# Side chains along a strand of a DUF503 protein

The surface covered here is a β-strand of a DUF503 domain-containing protein from unclassified Candidatus Aminicenantes, together with parts of the neighbouring strands and a nearby helix. It mixes hydrophobic and aromatic side chains with charged ones, and its partner is an 85-residue minibinder.

Target sequence: MVIGLLALEIFLPYSQSLKDKRKVLNTLRDRVHSRFNAAFAELDYQDKWQRSRIGIVTLNSQKGVVDQVLQKICRDVEENLEGEIILSEFHYF

Starting binder sequence: GYIMVMIFLPKSVDPREYLKEKLGEIEEYVKKRLEEYYGIKVPNVKLVPDIEKATASTTVKYYEDEDGKLVERELDVDVEVRKLN

The two are predicted to dock like this:
Amino acid sequence: MVIGLLALEIFLPYSQSLKDKRKVLNTLRDRVHSRFNAAFAELDYQDKWQRSRIGIVTLNSQKGVVDQVLQKICRDVEENLEGEIILSEFHYF
Amino acid sequence: GYIMVMIFLPKSVDPREYLKEKLGEIEEYVKKRLEEYYGIKVPNVKLVPDIEKATASTTVKYYEDEDGKLVERELDVDVEVRKLN
Repeated sequence: MVIGLLALEIFLPYSQSLKDKRKVLNTLRDRVHSRFNAAFAELDYQDKWQRSRIGIVTLNSQKGVVDQVLQKICRDVEENLEGEIILSEFHYF
Repeated sequence: GYIMVMIFLPKSVDPREYLKEKLGEIEEYVKKRLEEYYGIKVPNVKLVPDIEKATASTTVKYYEDEDGKLVERELDVDVEVRKLN
């Protein structure tokens, strides 16, 4: 059994309020939930308009599958985020 | 366990120079994540850099208590610095 965590720190240049950021994060969460078997949460910077740390978690019996899923999620976020990924972390338990 | 940290930089920043200049800060960052996510407290983390590849790595050794005995464990850490696309 392997549990994988993808932690992303993102910069949201067009967000001008917590409401704007929440809309961006909700869209991202909904997209991840609809396309992947993964859980999504904001981990830090809840009080910042233009910054967020998000966590995305999945599990599988095989590390290769976990890695492949998290890499696909990371790429999907990069391609569809109205903003930028400034740090990504992959953790395998 | 295993940690891979990927740091994405603006195109104007050289990943090799960043790693060279910021290695100590990256080591402190990794130390914080070890404590936060793995419950591992170590006095420090020393990464072995490969400046030309803009990477750094180490194996962290730590002890866990199993039924009154200390057991040595290892966790591999990889860091990579890249430019944003």

The binder's first strand pairs with the target's, with backbone hydrogen bonds from binder Y2, M4 and M6 to target Y92, F90 and S88, respectively. The binder's first helix brings Y29, R33, Y37 and Y38 against the adjoining sheet.

All structures and effects on binding described here come from computation, not experiment. Each design is made from, and compared with, the incumbent, meaning the best design so far.

## The C-terminal loop and the helix

The first design makes the change L84→R in the binder's C-terminal loop, where leucine only grazes target E84 and I85. It is predicted to bind far better and becomes the incumbent. The arginine lies against target E84 and forms a salt bridge with it, while binder V5 gains contact with target L87. The likely reason for the gain is that a long, positive side chain complements an acidic residue to which leucine offers little.

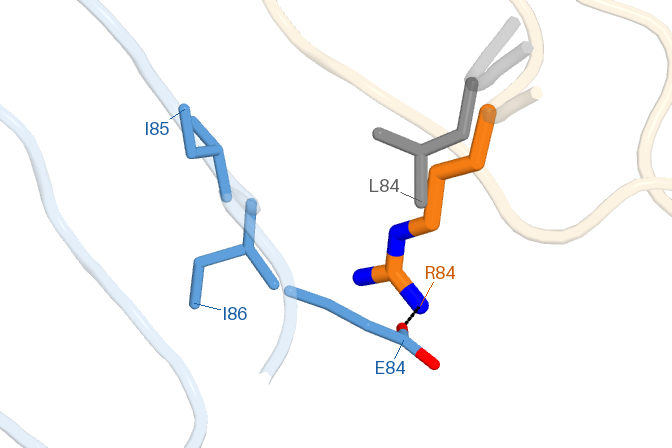
L84→R beside target E84, I85 and I86, with the old side chain in gray, the new one in orange and target residues in blue. Only one of the repeated predictions is pictured each time, with dashes for its possible hydrogen bonds; the text follows the consensus of the predictions, so the two can differ.

In the helix, Y38→F alters a tyrosine that hydrogen-bonds to target H91 and rests against H91 and F93. The change is expected to reduce affinity sharply and is dropped. The binder can no longer be placed reliably on the target, so there are no new contacts to read. Since phenylalanine lacks only the hydroxyl, hydrogen bonding probably matters here.

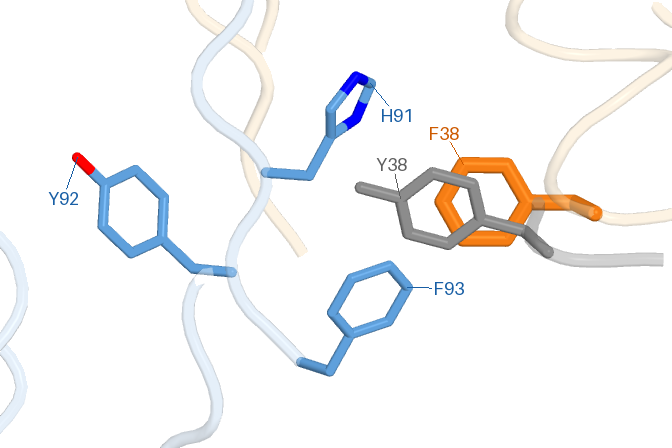
Y38→F near target H91, Y92 and F93.

R33→H replaces a helix arginine that forms salt bridges with target E9 and E89, close to the like charge of target R53. This design is predicted to bind far worse, and R33 stays. Again the modelled complex is too uncertain to interpret. Histidine is shorter and mostly neutral, so it presumably cannot satisfy the glutamates as arginine does.

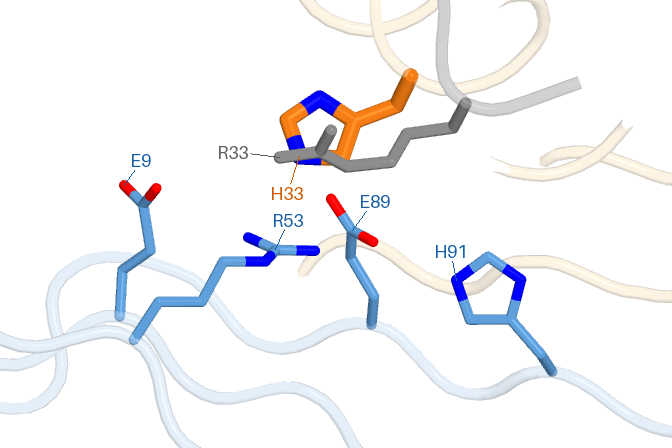
R33→H with target E9, R53, E89 and H91.

## The paired strands

M4→H falls in the binder's first strand, where methionine leans on target F90 and shares a backbone hydrogen bond with it. The change is predicted to impair binding and is not kept. Histidine retains both interactions, while binder R84 shifts its packing from target E84 to I86. The contacts do not clearly explain the loss, though flexible, nonpolar methionine may suit the phenyl ring better.

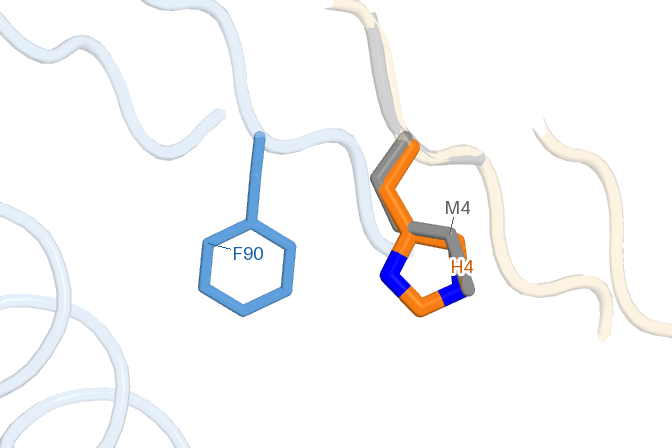
M4→H next to target F90.

Further along, F8→Y adds a hydroxyl to a residue that contacts target I85 and I86 and pairs with the I86 backbone. Predicted binding is about the same, so the incumbent stands. Tyrosine keeps those interactions, extends to target L87 and S88, and hydrogen-bonds to S88. Extra contacts need not bring a net gain, perhaps because a polar group must give up water to make them.

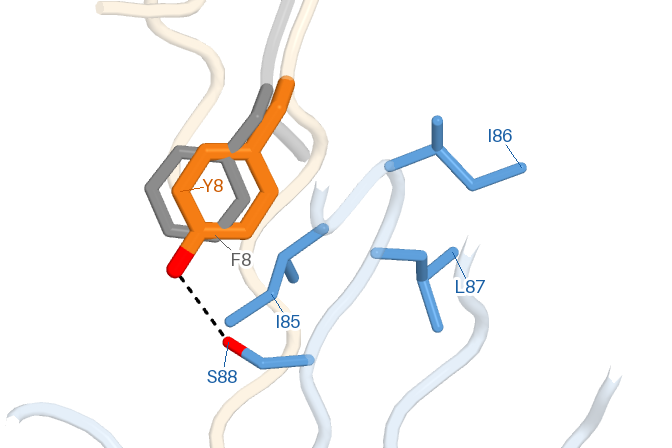
F8→Y alongside target I85, I86, L87 and S88.

## Polar contacts of the loop and helix

R84→T exchanges the loop arginine, which lies against target E84 and pairs with its charge, for a small polar residue. The design is expected to lose a great deal of affinity and is set aside. Threonine merely brushes target I85, and binder Y29 loses its hydrogen bond to target R53. The missing salt bridge is the simplest explanation.

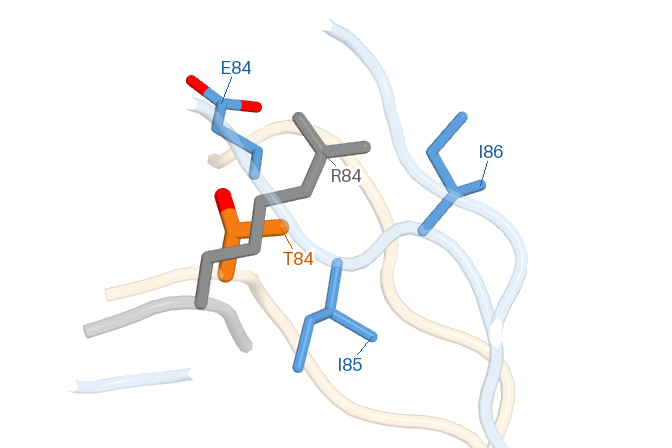
R84→T beside target E84, I85 and I86.

Y37→H changes a helix residue that sits against target L5 and H91 and hydrogen-bonds to target R53. It is predicted to impair binding severely, so tyrosine remains. Histidine makes the same set of contacts, which leaves the result unexplained. Possibly the smaller ring fills the space less well or makes its hydrogen bond with poorer geometry.

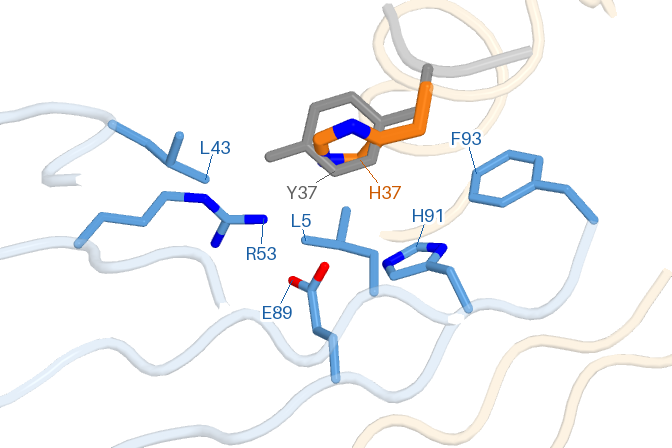
Y37→H among target L5, L43, R53, E89, H91 and F93.

With R33→T, the helix arginine that bridges to target E9 and E89 is varied again. This design is predicted to bind worse and is not carried forward. Threonine makes only glancing contact with target E89 and H91, and the salt bridges are gone. Together with the histidine result, this suggests that the position needs reach and positive charge.

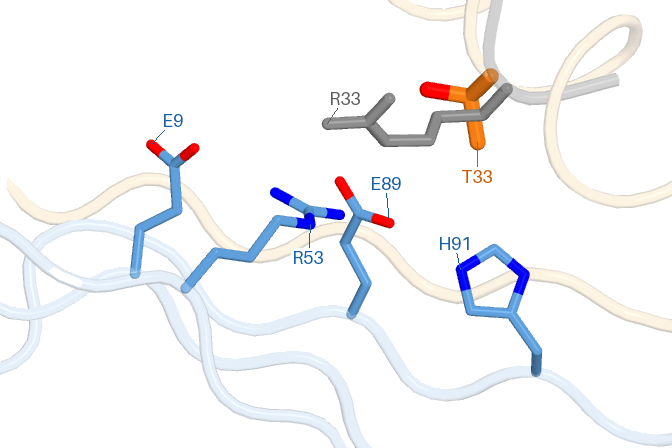
R33→T with target E9, R53, E89 and H91.

Y38→H puts an imidazole in place of the phenol that contacts target H91 and F93 and hydrogen-bonds to H91. The change is expected to enhance affinity, and the new incumbent carries H38 as well as R84. Histidine preserves these interactions, although packing is lost between binder V5 and target L87 and between binder R84 and target E84. Both tyrosine and histidine can hydrogen-bond where phenylalanine cannot, which suggests a need for a polar ring. The contacts do not show why histidine comes out ahead.

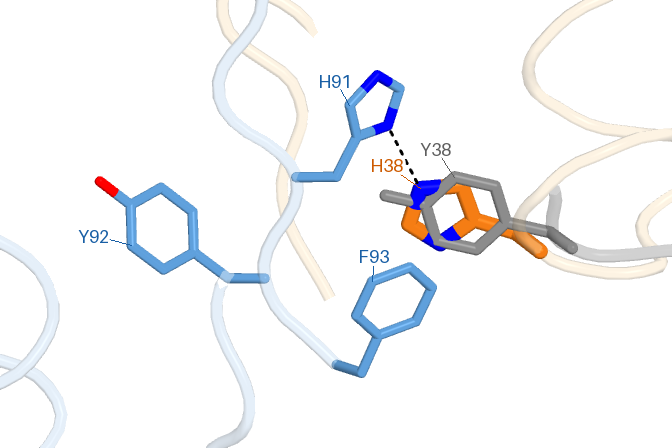
Y38→H near target H91, Y92 and F93.

At the binder's C-terminus, N85→Q lengthens a residue that hydrogen-bonds to target E78. Expected affinity is essentially unchanged, and asparagine stays. Glutamine finds no lasting partner on the target, so the original bond probably contributes little, as is common at a mobile chain end.

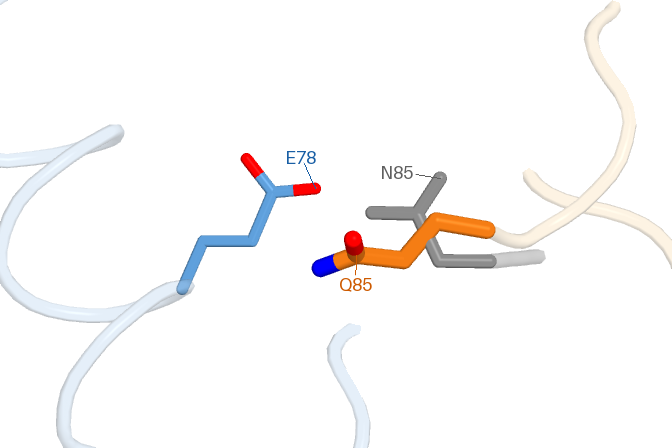
N85→Q and target E78.

Next door, R84→W replaces the arginine that now pairs with target E84 and rests on I86. The design is predicted to bind worse, leaving the incumbent in place. Tryptophan lies against E84 but cannot form a salt bridge. With leucine, threonine and tryptophan all trailing arginine, charge appears to supply something that bulk alone does not.

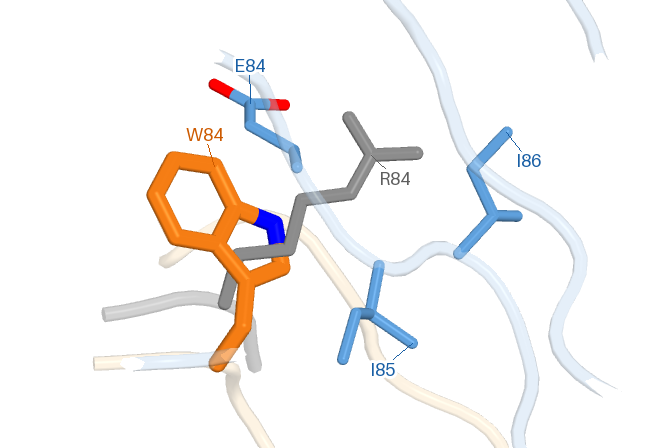
R84→W beside target E84, I85 and I86.

## Around target L87, S88 and E89

M6→Q alters a strand residue whose contact in the incumbent is a backbone hydrogen bond to target S88. The change is predicted to leave binding much as it is and is not adopted. Glutamine keeps that bond and adds a side-chain hydrogen bond with S88. Binder V5 and F8 also gain contact with target L87, and binder R82 forms a salt bridge with target E78. The backbone pairing, common to both variants, may be what counts here.

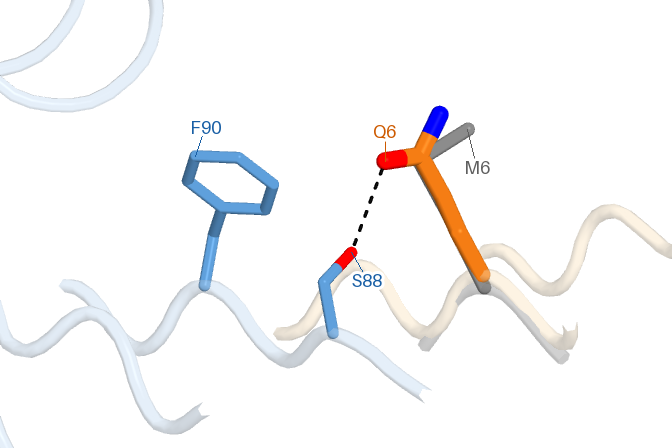
M6→Q near target S88 and F90.

Y29→L replaces a helix tyrosine that hydrogen-bonds to target R53 and E89 and covers L87 and E89. Predicted affinity hardly moves, and the incumbent keeps Y29. Leucine only skims E89, while binder R33 gains contact with target H91. Either the tyrosine's interactions are worth less than they appear, or the new contact offsets their loss.

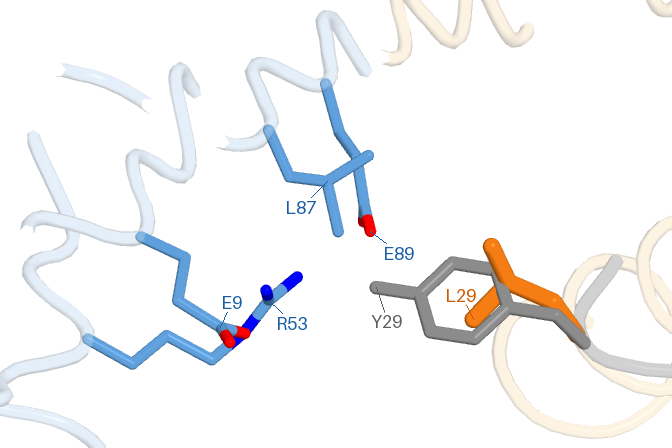
Y29→L with target E9, R53, L87 and E89.

F8→H returns to the strand phenylalanine that touches target I85 and I86 and bonds to the I86 backbone. It is predicted to improve binding, so H8 joins H38 and R84 in the incumbent. Histidine keeps those contacts, reaches target L87 and hydrogen-bonds to S88, while binder R33 loses its packing against target E89 but keeps its salt bridges. Tyrosine also bonds to S88 without a predicted gain, so that bond alone is not the explanation. The smaller ring may make it with a more comfortable fit.

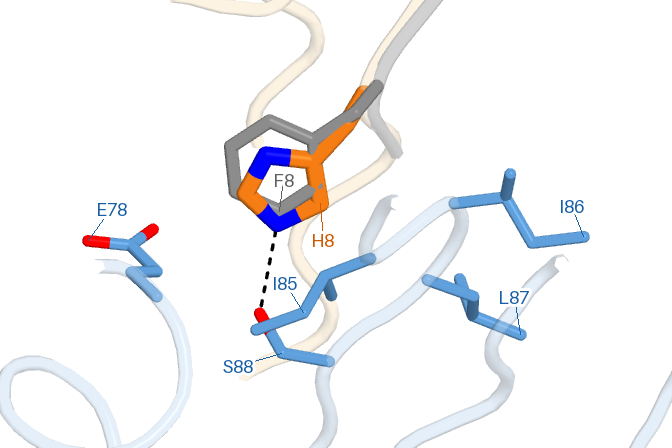
F8→H alongside target E78, I85, I86, L87 and S88.

V5→L enlarges a binder strand residue that sits against target E89. The design is predicted to bind about equally well, and valine is retained. Leucine touches the same glutamate, while binder H38 loses its packing against target H91. The added carbon seems to find nothing useful to fill.

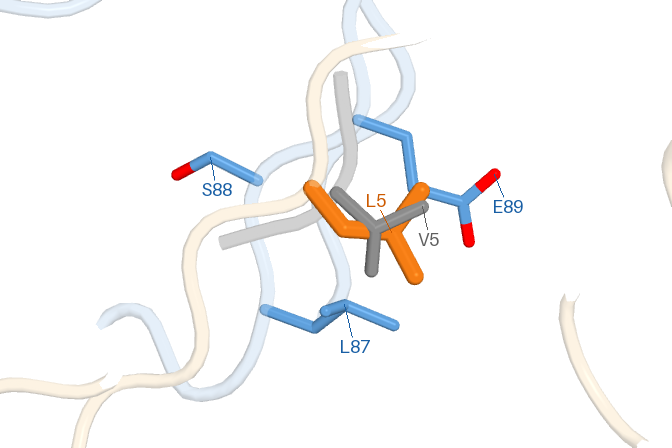
V5→L near target L87, S88 and E89.

H8→R replaces the histidine that contacts target I85, I86 and L87 and hydrogen-bonds to S88 and the I86 backbone. Expected affinity stays level, so H8 remains. Arginine keeps the hydrogen bonds and the isoleucine contacts and adds a salt bridge to target E78. It gives up target L87, which binder I7 now touches. These gains and losses may roughly cancel.

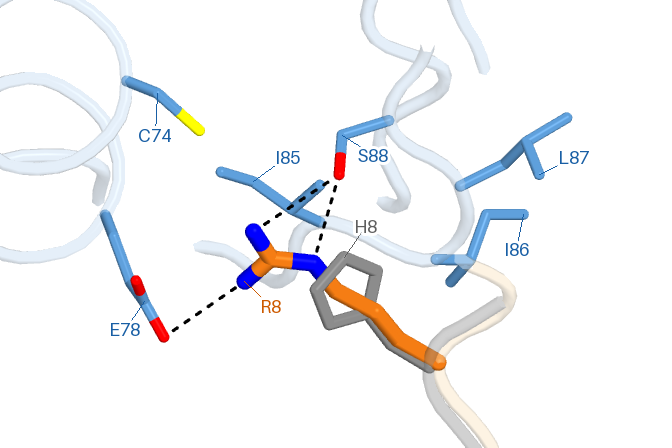
H8→R among target C74, E78, I85, I86, L87 and S88.

## The whole interface

The best design overall carries L84→R, Y38→H and F8→H. It is predicted to bind far better than the start, and its interface is modelled with confidence.

Final binder sequence: GYIMVMIHLPKSVDPREYLKEKLGEIEEYVKKRLEEYHGIKVPNVKLVPDIEKATASTTVKYYEDEDGKLVERELDVDVEVRKRN

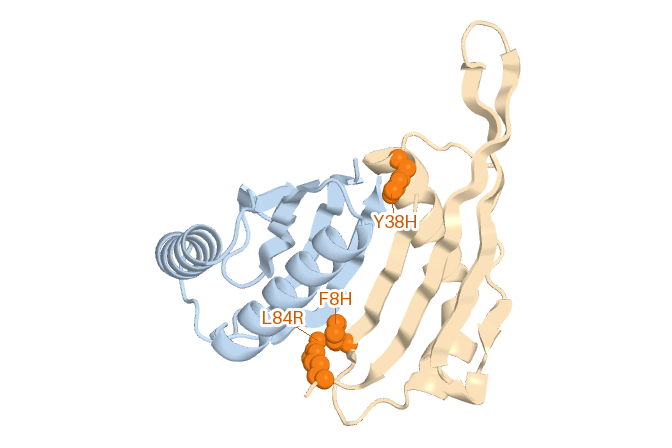
The final complex, with the target in pale blue, the binder in pale orange and side chains that differ from the start as orange spheres.

The predictions favor a binder strand that pairs with the target backbone from I86 to Y92. On that strand, position 4 prefers methionine to histidine against target F90. Position 8 is well served by histidine, with arginine comparable, whereas tyrosine offers no advantage over phenylalanine. Binder positions 5, 6, 29 and 85 each tolerate the one alternative tried, without a predicted gain.

The strongest predicted preferences lie in the binder's helix and loop: arginine at 33 for target E9 and E89, arginine at 84 for target E84, tyrosine at 37 against target L5, R53 and H91, and a hydrogen-bonding ring at 38, preferably histidine, beside target H91 and F93. The predictions argue against replacing either arginine with a neutral residue, shrinking Y37 to histidine, or leaving position 38 with a ring that cannot hydrogen-bond.